The site on this bacterial DksA/TraR C4-type zinc finger domain-containing protein posed a familiar chemical problem. It was mostly helical, with leucines and isoleucines scattered among long, charged side chains, many of them arginines. An antibody had to cover the greasy patches without burying a charge that had no partner.

Target sequence: MKSINKKRERLAQECRDRLLALKSELINRVREQKKAFSTRPQLTGDEADQTFSIIEEQNLLISQERTQKLLLEIDGALERIVRGTFGICEETEEFIEADRLRLIPWTRLSIEGAEIRDARKKFYAK

Starting antibody Fv: VH: QVQLVQSGAEVKKPGASVKLSCKASGFTDTFSFISWVRQAPGQGLEWMGEILNKYGTPNYAQKFQGRVTITADTSTSTAYMELSSLRSEDTAVYYCARGPIIIVSGIPSFIFWYFDSWGQGTLVTVSS VL: DIQMTQSPSSLSASVGDKVTITCHASQGISNDLAWYQQKPGKAPKPLIYAASSLQSGVPSRFSGGGSGADYTLTISSLQPEDFATYYCQQYWILPFTFGQGTKVEIK

The two are predicted to dock like this:
């Protein structure tokens, strides 16, 4: 019992460190994208150049919104580590495979749990 | 482990619409995007747009805005792409592709939005 | 949109040759660069991600390099199965864009 809890705690700490590194990388990505955009030469004069500038700004904002959605997943996983529920499959209530958590530390489902959820969606889908 | 299976070839007339499907096996509660990428005969690859499988929110390349609609049905693990007002230059193989975010040990950047899984492709021919 | 320009558009090479393909982005893309291999009638296959990281199962004769706006794909000793078309792709800013491709043909 204590050995299993120690292994779970080490895995959660490993995943926490990786989640924090990924969060830092994503925040830096957002910062660098904003910096590159704000230091661009400003287009003046013709309407076509101004239209391209508006499109480029919209592309940046959409790209950053995409990144924010991943940050939400990371923060959710970090919160589960704090609460002590990290690594518990939401479908089976059993532990998620260690190798799966090392690859996808924000996953809420074991392989079995994912299969159950897929089968349930097919069964109840109309 | 992820497999993407697309619907079959289509022949259409100019002005029509086409709706293609992409069934993603291994449906899970993971953060991933399903993208549609096309390739005209003898030409390169062109990203059309994406949908986030968890939230159902599409993003489109500006070139296709107004003509493309990308949707997802989570109950069947299927993404769809509909292209309207078809022209002969829309003749292409249409691929769906998935890019889950994978944290790879030993890599300074862990954010990989590239396409690690591709469907087999669907030929759409637009001719009079 | 970030324009991706590959060079050369095609090349002829023999088995055992060293092959280098370049990819130029119209702005810096911070190593958000992938390389794909495509054979006729097949979907693209990922080779390299993050500019220099090998996809699982890809032979070590493939390597990626570069930074900023300029990137390379190198095949150290060309094998018969490597005759294909190669594409670079940026994934820094939407829309994601591909190079026009480089066809590697047998000499």
């Amino acid at each position: 019992m204590k050995s299993i809890n120690k292994k779970r705690e080490r895995l959660a700490q490993e995943c926490r460190d990786r989640l924090l590194a990924l969060k830092s990388e994503l925040i830096n990505r957002v910062r660098e994208q904003k910096k590159a955009f704000s230091t661009r030469p400003q287009l003046t004069g013709d309407e076509a150049d101004q239209t391209f500038s508006i499109i480029e700004e919209q592309n940046l904002l959409i790209s950053q919104e995409r990144t924010q959605k991943l940050l939400l997943e990371i923060d959710g996983a970090l919160e589960r580590i704090v609460r002590g529920t990290f690594g518990i499959c939401e479908e089976t209530e059993e532990f998620i495979e260690a190798d799966r958590l090392r690859l996808i530390p924000w996953t809420r489902l074991s392989i079995e749990g994912a299969e159950i959820r897929d089968a349930r969606k097919k069964f109840y889908a109309k | 482990q992820v497999q993407l299976v697309q619907s079959g070839a289509e022949v259409k007339k100019p002005g029509a619409s086409v709706k293609l499907s992409c069934k993603a096996s291994g449906f899970t509660d993971t953060f991933s995007f399903i993208s549609w990428v096309r390739q005209a005969p003898g030409q390169g690859l062109e990203w059309m747009g994406e949908i986030l499988n968890k939230y159902g929110t599409p993003n489109y390349a500006q070139k296709f805005q107004g003509r493309v609609t990308i949707t997802a049905d989570t109950s069947t693990s299927t993404a769809y792409m509909e292209l309207s007002s078809l022209r002969s230059e829309d003749t292409a193989v249409y691929y769906c592709a998935r890019g889950p975010i994978i944290i790879v040990s030993g890599i300074p950047s862990f954010i990989f939005w590239y396409f690690d899984s591709w469907g087999q492709g669907t030929l759409v021919t637009v001719s009079s | 949109d970030i324009q991706m320009t590959q060079s050369p558009s095609s090349l002829s090479a023999s088995v055992g040759d060293k092959v280098t393909i370049t990819c130029h982005a119209s702005q810096g893309i911070s190593n958000d660069l992938a390389w794909y291999q495509q054979k006729p009638g097949k979907a693209p296959k990922p080779l390299i991600y993050a500019a220099s990281s090998l996809q699982s199962g890809v032979p070590s004769r493939f390597s990626g390099g570069g930074s900023g706006a300029d990137y390379t794909l190198t095949i150290s000793s060309l094998q018969p199965e490597d005759f294909a078309t190669y594409y670079c792709q940026q994934y820094w800013i939407l829309p994601f864009t591909f190079g026009q491709g480089t066809k590697v043909e047998i000499k």

Residues are numbered sequentially along each chain, and those not labelled heavy-chain or light-chain belong to the target. All structures and binding effects here were computed, and experiments would be needed to confirm them. Each step was compared with the reference, the best design up to that point.

## Step 1: Heavy-chain L52D

The first swap, heavy-chain L52D, replaced a CDR-H2 leucine that lay against Lys69. The result was a poorer predicted binder, and the starting design remained the reference. The variant could not be placed reliably on the target. Aspartate might have paired with the lysine, but leucine probably served better by covering its hydrocarbon stem.

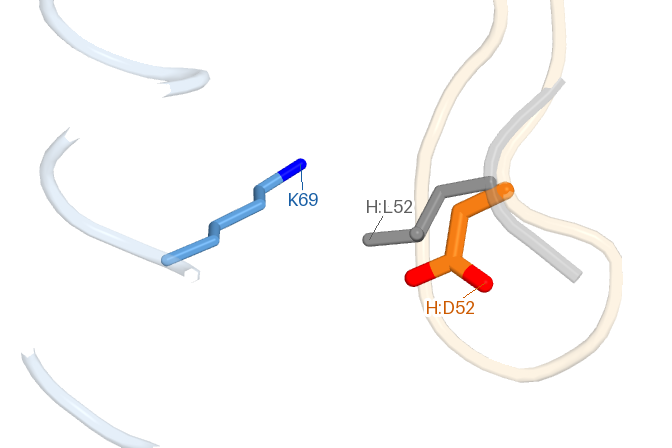
Heavy-chain L52D is overlaid on the earlier pose beside Lys69, with the old side chain gray, the new one orange and target residues blue. Dashes in these pictures mark polar contacts in a single prediction; the description keeps to bonds found in a majority of the models.

## Step 2: Light-chain L94R

Light-chain Leu94, in CDR-L3, rested against Arg66 and hydrogen-bonded to Ser63 through its backbone. With L94R the modelled interaction got weaker, and the swap was dropped. No dependable pose emerged. The likely trouble was a positive charge placed next to Arg66, where there had been a nonpolar neighbour.

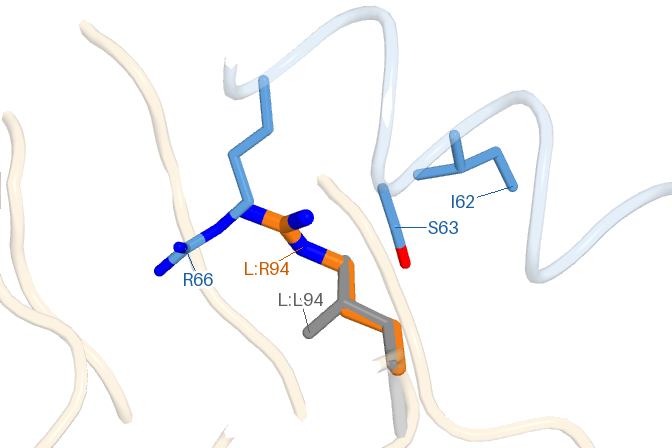
Light-chain L94R is shown on the earlier pose with Ile62, Ser63 and Arg66.

## Step 3: Heavy-chain I103S, light-chain W92S and I93T

Heavy-chain I103S changed a CDR-H3 residue that only grazed Leu103. Light-chain W92S removed a tryptophan that lay against Arg29 and Gln33 and made backbone hydrogen bonds to both, while light-chain I93T altered another contact with Gln33. This was a poorer predicted binder and was set aside. Its position on the target was uncertain. Trading large nonpolar side chains for small hydroxyl-bearing ones plausibly cost buried surface, though no single swap could be blamed.

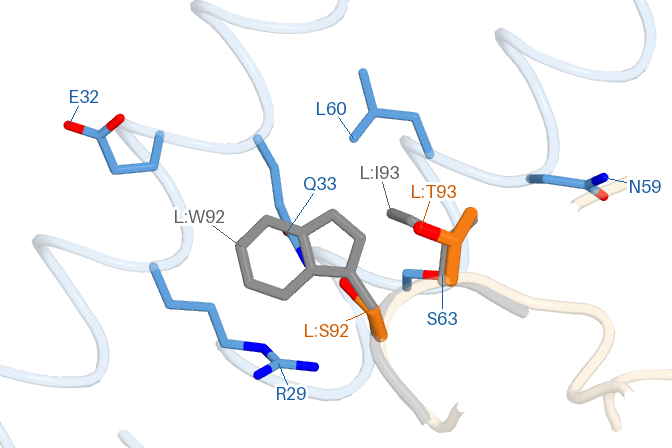
Light-chain W92S and I93T are overlaid on the earlier pose near Arg29, Gln33, Asn59 and Leu60.

## Step 4: Heavy-chain F27D and I101L, light-chain L94R

Here light-chain L94R, at the contact with Ser63 and Arg66, came with heavy-chain F27D and I101L. Heavy-chain Phe27 had brushed Asp118, and heavy-chain Ile101 had no consistent partner. The modelled interaction weakened, so the reference stood. With no trustworthy pose, and with L94R already unfavorable alone, little could be learned about the heavy-chain swaps.

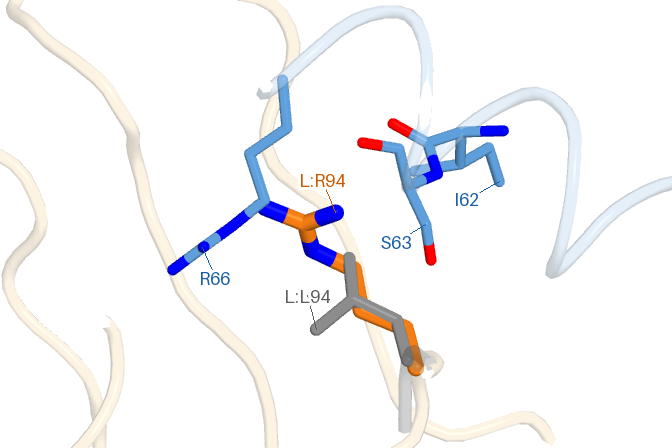
Light-chain L94R from this combination is placed on the earlier pose beside Ile62, Ser63 and Arg66.

## Step 5: Heavy-chain D29Y, N59V and I101Y

Heavy-chain D29Y replaced a CDR-H1 contact with Leu109, heavy-chain N59V a CDR-H2 contact with Ile62, and heavy-chain I101Y a residue with no regular partner. Together they gave a poorer predicted binder, and none was kept. The complex was too ill-defined to show why. The added tyrosines may have been hard to accommodate, but that was only a guess.

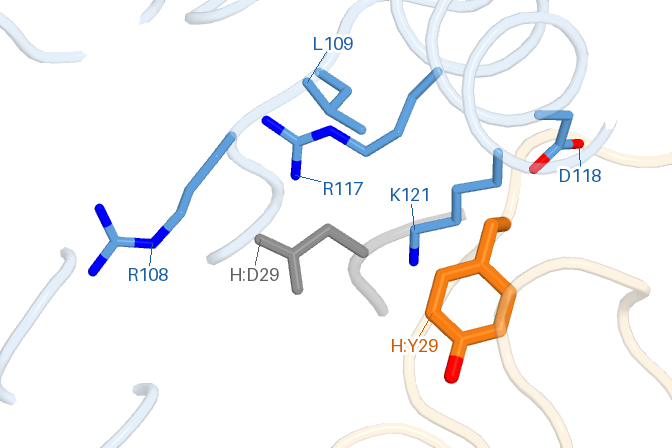
Heavy-chain D29Y is overlaid on the earlier pose near Arg108, Leu109, Arg117 and Asp118.

## Step 6: Heavy-chain N53D

Heavy-chain N53D put a negative charge on a CDR-H2 residue that made no lasting contact with the target. The modelled interaction got stronger, and this design became the reference. The aspartate made no lasting contact either, but the pose shifted: heavy-chain Ile111 reached Leu70, and light-chain Trp92 met Glu32. The effect seemed indirect, perhaps through loop shape or overall charge, since local contacts did not explain it.

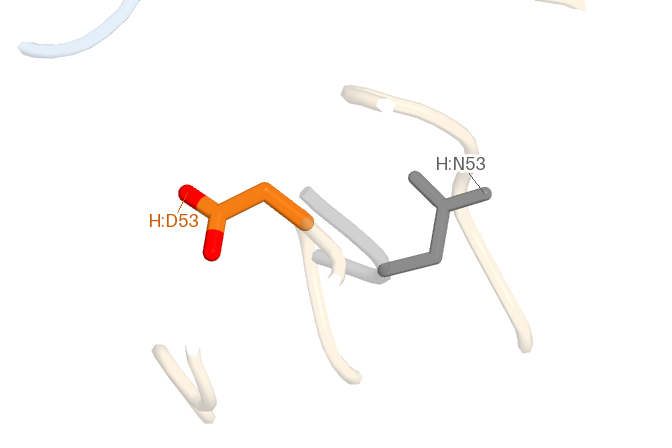
Heavy-chain N53D is shown with the old binder laid onto the new pose, and no target residue is near enough to draw.

## Step 7: Light-chain W92D

Light-chain Trp92 now lay across Arg29, Glu32 and Gln33, still with its backbone bonds to Arg29 and Gln33. Swapping it alone, as W92D, produced a much poorer predicted binder, which was discarded. No convincing pose was found. A broad indole can cover the stems of long polar residues, and aspartate probably lost that cover while bringing a like charge toward Glu32. The serine in step 3 would also have lacked that breadth.

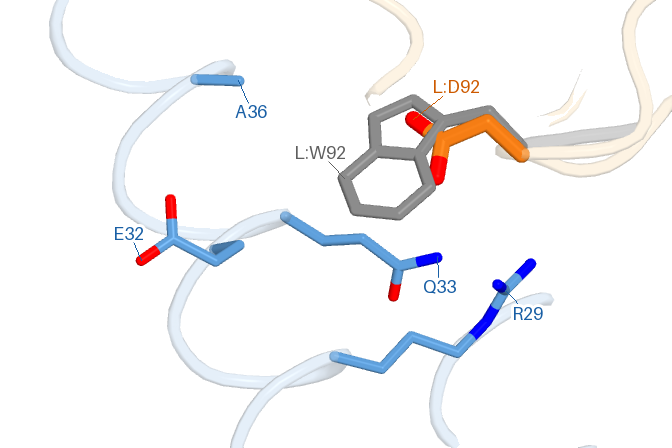
Light-chain W92D is overlaid on the earlier pose among Arg29, Glu32, Gln33 and Ala36.

## Step 8: Heavy-chain D29V and V104S, light-chain Y91I

Heavy-chain D29V changed a residue that now just skimmed Arg100 and Ile104. Heavy-chain V104S replaced a CDR-H3 contact with Leu103, and light-chain Y91I changed a residue whose backbone bonded to Arg29. The combination was a better predicted binder, and all three swaps entered the reference.

Heavy-chain Val29 had no persistent partner, and light-chain Ile91 kept the backbone bond. Heavy-chain Ser104 and Gly106 both now hydrogen-bonded to Arg18 through their backbones, and heavy-chain Trp113 settled against Arg29. Meanwhile heavy-chain Phe31 and Ile111 left Leu70, and heavy-chain Ile102 left Trp106. Anchoring CDR-H3 at Arg18 may have outweighed those losses, but the credit could not be divided among the swaps.

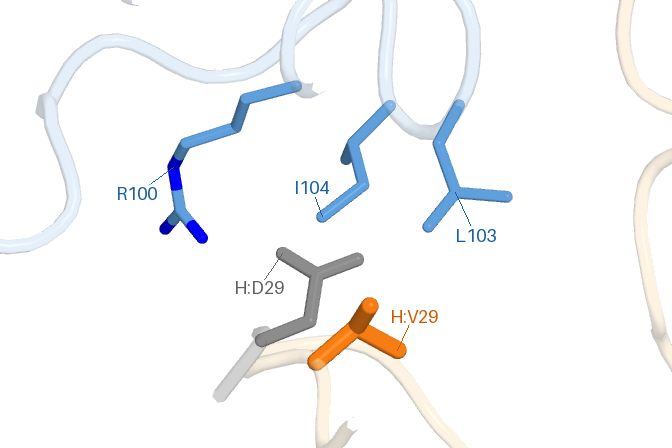
Heavy-chain D29V is shown with Arg100, Leu103 and Ile104.

## Step 9: Heavy-chain F31T, F33A and G106Y

Heavy-chain F31T and F33A removed CDR-H1 rings that touched Trp106 lightly and lay against Arg66, respectively. Heavy-chain G106Y added a ring where the backbone bonded to Arg18. The modelled interaction became far weaker, leaving the reference unchanged. The variant had no reliable placement. Lost aromatic surface could have been responsible, as could disturbing a turn that needed glycine's flexibility.

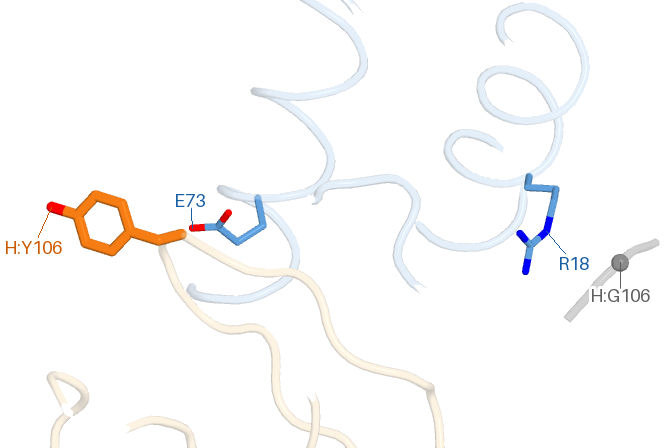
Heavy-chain G106Y is overlaid on the earlier pose with Arg18 and Glu73.

## Step 10: Light-chain D32H

Light-chain Asp32, in CDR-L1, formed a salt bridge with Arg29. The D32H swap made a poorer predicted binder and was not retained. Histidine still hydrogen-bonded to Arg29, and light-chain Ser30 gained a hydrogen bond to Glu32. Those bonds apparently did not make up for the lost charge pair, suggesting that this arginine preferred a carboxylate.

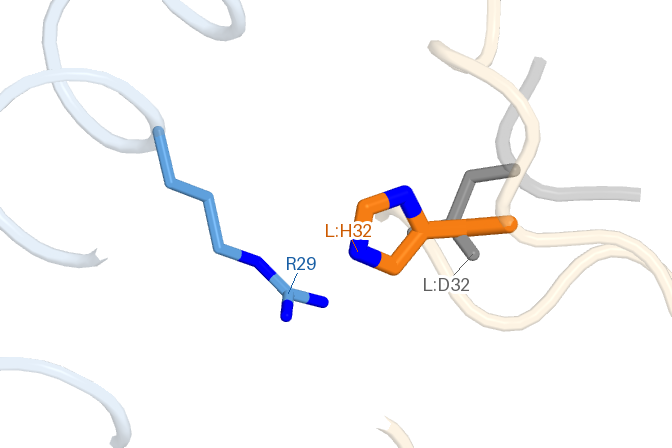
Light-chain D32H is shown beside Arg29.

## Step 11: Heavy-chain F33Q, E50Q and I111N

Heavy-chain F33Q and E50Q both altered residues lying against Arg66, the glutamate also forming a salt bridge with it. Heavy-chain I111N replaced an isoleucine nestled among Leu22, Glu25 and Leu26, with a backbone bond to Glu25. A far poorer predicted binder resulted, and the swaps were abandoned. No pose could be trusted. Neutralizing the partner of Arg66 and putting an amide on a leucine patch were both plausible costs, but they were not tested separately.

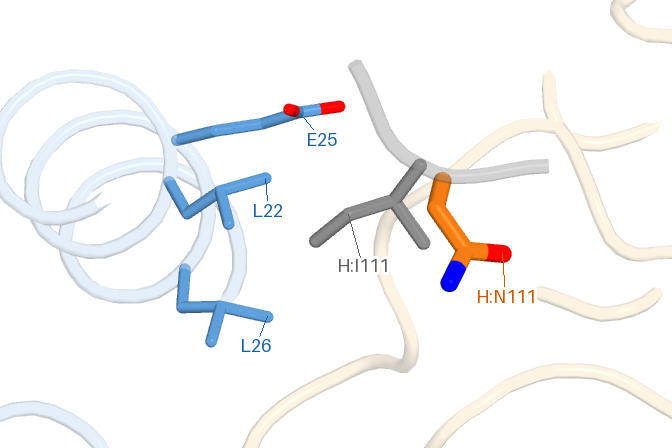
Heavy-chain I111N is overlaid on the earlier pose with Leu22, Glu25 and Leu26.

## Step 12: Light-chain L94R

Light-chain L94R was tried on the current reference, where the leucine still touched Arg66 and bonded to Ser63 through its backbone. This time the modelled interaction got much weaker, and leucine stayed. The pose was again unresolved. The same direction in different backgrounds supported the idea that Arg66 tolerated a positive neighbour poorly.

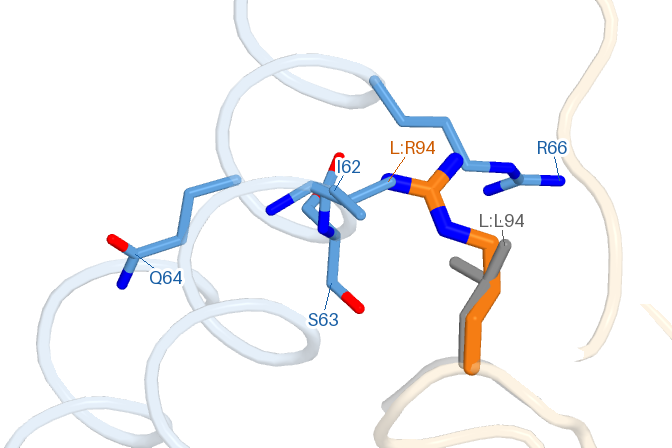
Light-chain L94R is placed on the earlier pose near Ile62, Ser63, Gln64 and Arg66.

## Step 13: Light-chain I93G

Light-chain I93G stripped away a side chain that by now contacted Gln33, Asn59 and Leu60. The variant was a much poorer predicted binder and went no further. It could not be positioned with confidence. Glycine probably left a gap between these helical segments and may have loosened CDR-L3. The threonine in step 3 had likewise offered less nonpolar bulk.

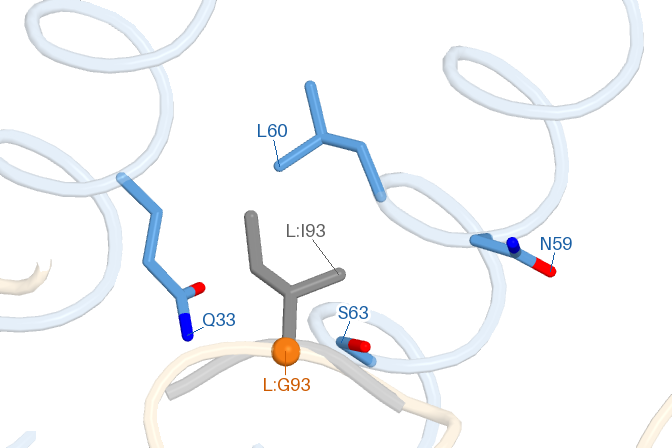
Light-chain I93G is overlaid on the earlier pose among Gln33, Asn59, Leu60 and Ser63.

## Step 14: Heavy-chain S105T

Heavy-chain S105T added a methyl group to a CDR-H3 serine that made only glancing contact with Arg18. The modelled interaction strengthened, and the swap was kept. Threonine brushed both Arg18 and Leu103. Elsewhere, light-chain Leu94 gained contact with Ile62, while heavy-chain Phe33 lost Arg66. The branched side chain may have steadied the loop, but such light contacts did not fully explain the gain.

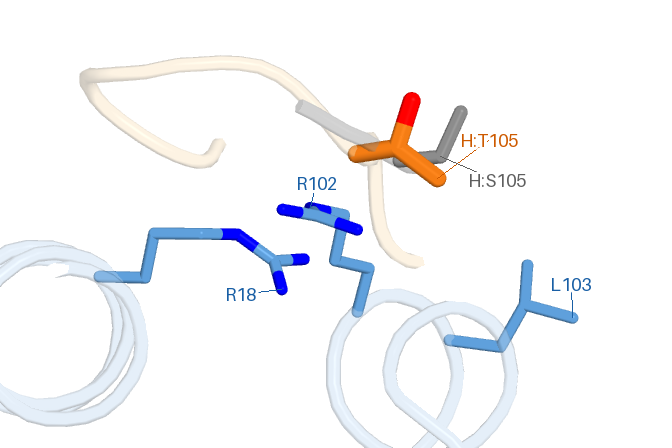
Heavy-chain S105T is shown with Arg18, Arg102 and Leu103.

## What the predictions favored

The best design overall came from step 14 and carried heavy-chain D29V, N53D, V104S and S105T with light-chain Y91I. It was a far better predicted binder than the start, although its interface was modelled with only moderate confidence.

Final design: VH: QVQLVQSGAEVKKPGASVKLSCKASGFTVTFSFISWVRQAPGQGLEWMGEILDKYGTPNYAQKFQGRVTITADTSTSTAYMELSSLRSEDTAVYYCARGPIIISTGIPSFIFWYFDSWGQGTLVTVSS VL: DIQMTQSPSSLSASVGDKVTITCHASQGISNDLAWYQQKPGKAPKPLIYAASSLQSGVPSRFSGGGSGADYTLTISSLQPEDFATYYCQQIWILPFTFGQGTKVEIK

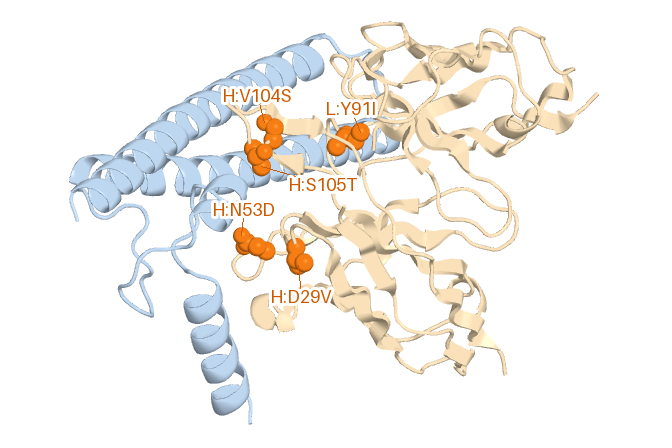
The final complex is shown with the target pale blue, the binder pale orange and side chains that differ from the start as orange spheres.

The predictions favored surrounding the target's arginines with acids, nonpolar surface and backbone hydrogen bonds. Arg29 was served by a carboxylate at light-chain 32, the backbone of light-chain 91 and the rings of light-chain Trp92 and heavy-chain Trp113. Arg66 paired with heavy-chain Glu50 and was flanked by light-chain Leu94 and Phe96 and heavy-chain Ile101. Arg18 bonded to the CDR-H3 backbone at heavy-chain Ser104 and Gly106, with threonine preferred to serine between them, and to heavy-chain Ser109. Heavy-chain Ile103 and Ile111 gave nonpolar cover to the patch of Leu22, Leu26 and Trp106.

Single swaps gave the clearest guidance, favoring a large aromatic at light-chain 92, aliphatic side chains at light-chain 93 and 94, and an acid at light-chain 32. Aspartate helped at heavy-chain 53, off the interface, but not at heavy-chain 52, where leucine met Lys69 in the starting pose. The preferences at heavy-chain 50, 106 and 111 were less certain, having been tested only in combinations. Above all, the predictions argued against placing a positive charge beside Arg66, removing the acid that met Arg29, or shrinking the hydrophobic side chains of CDR-L3.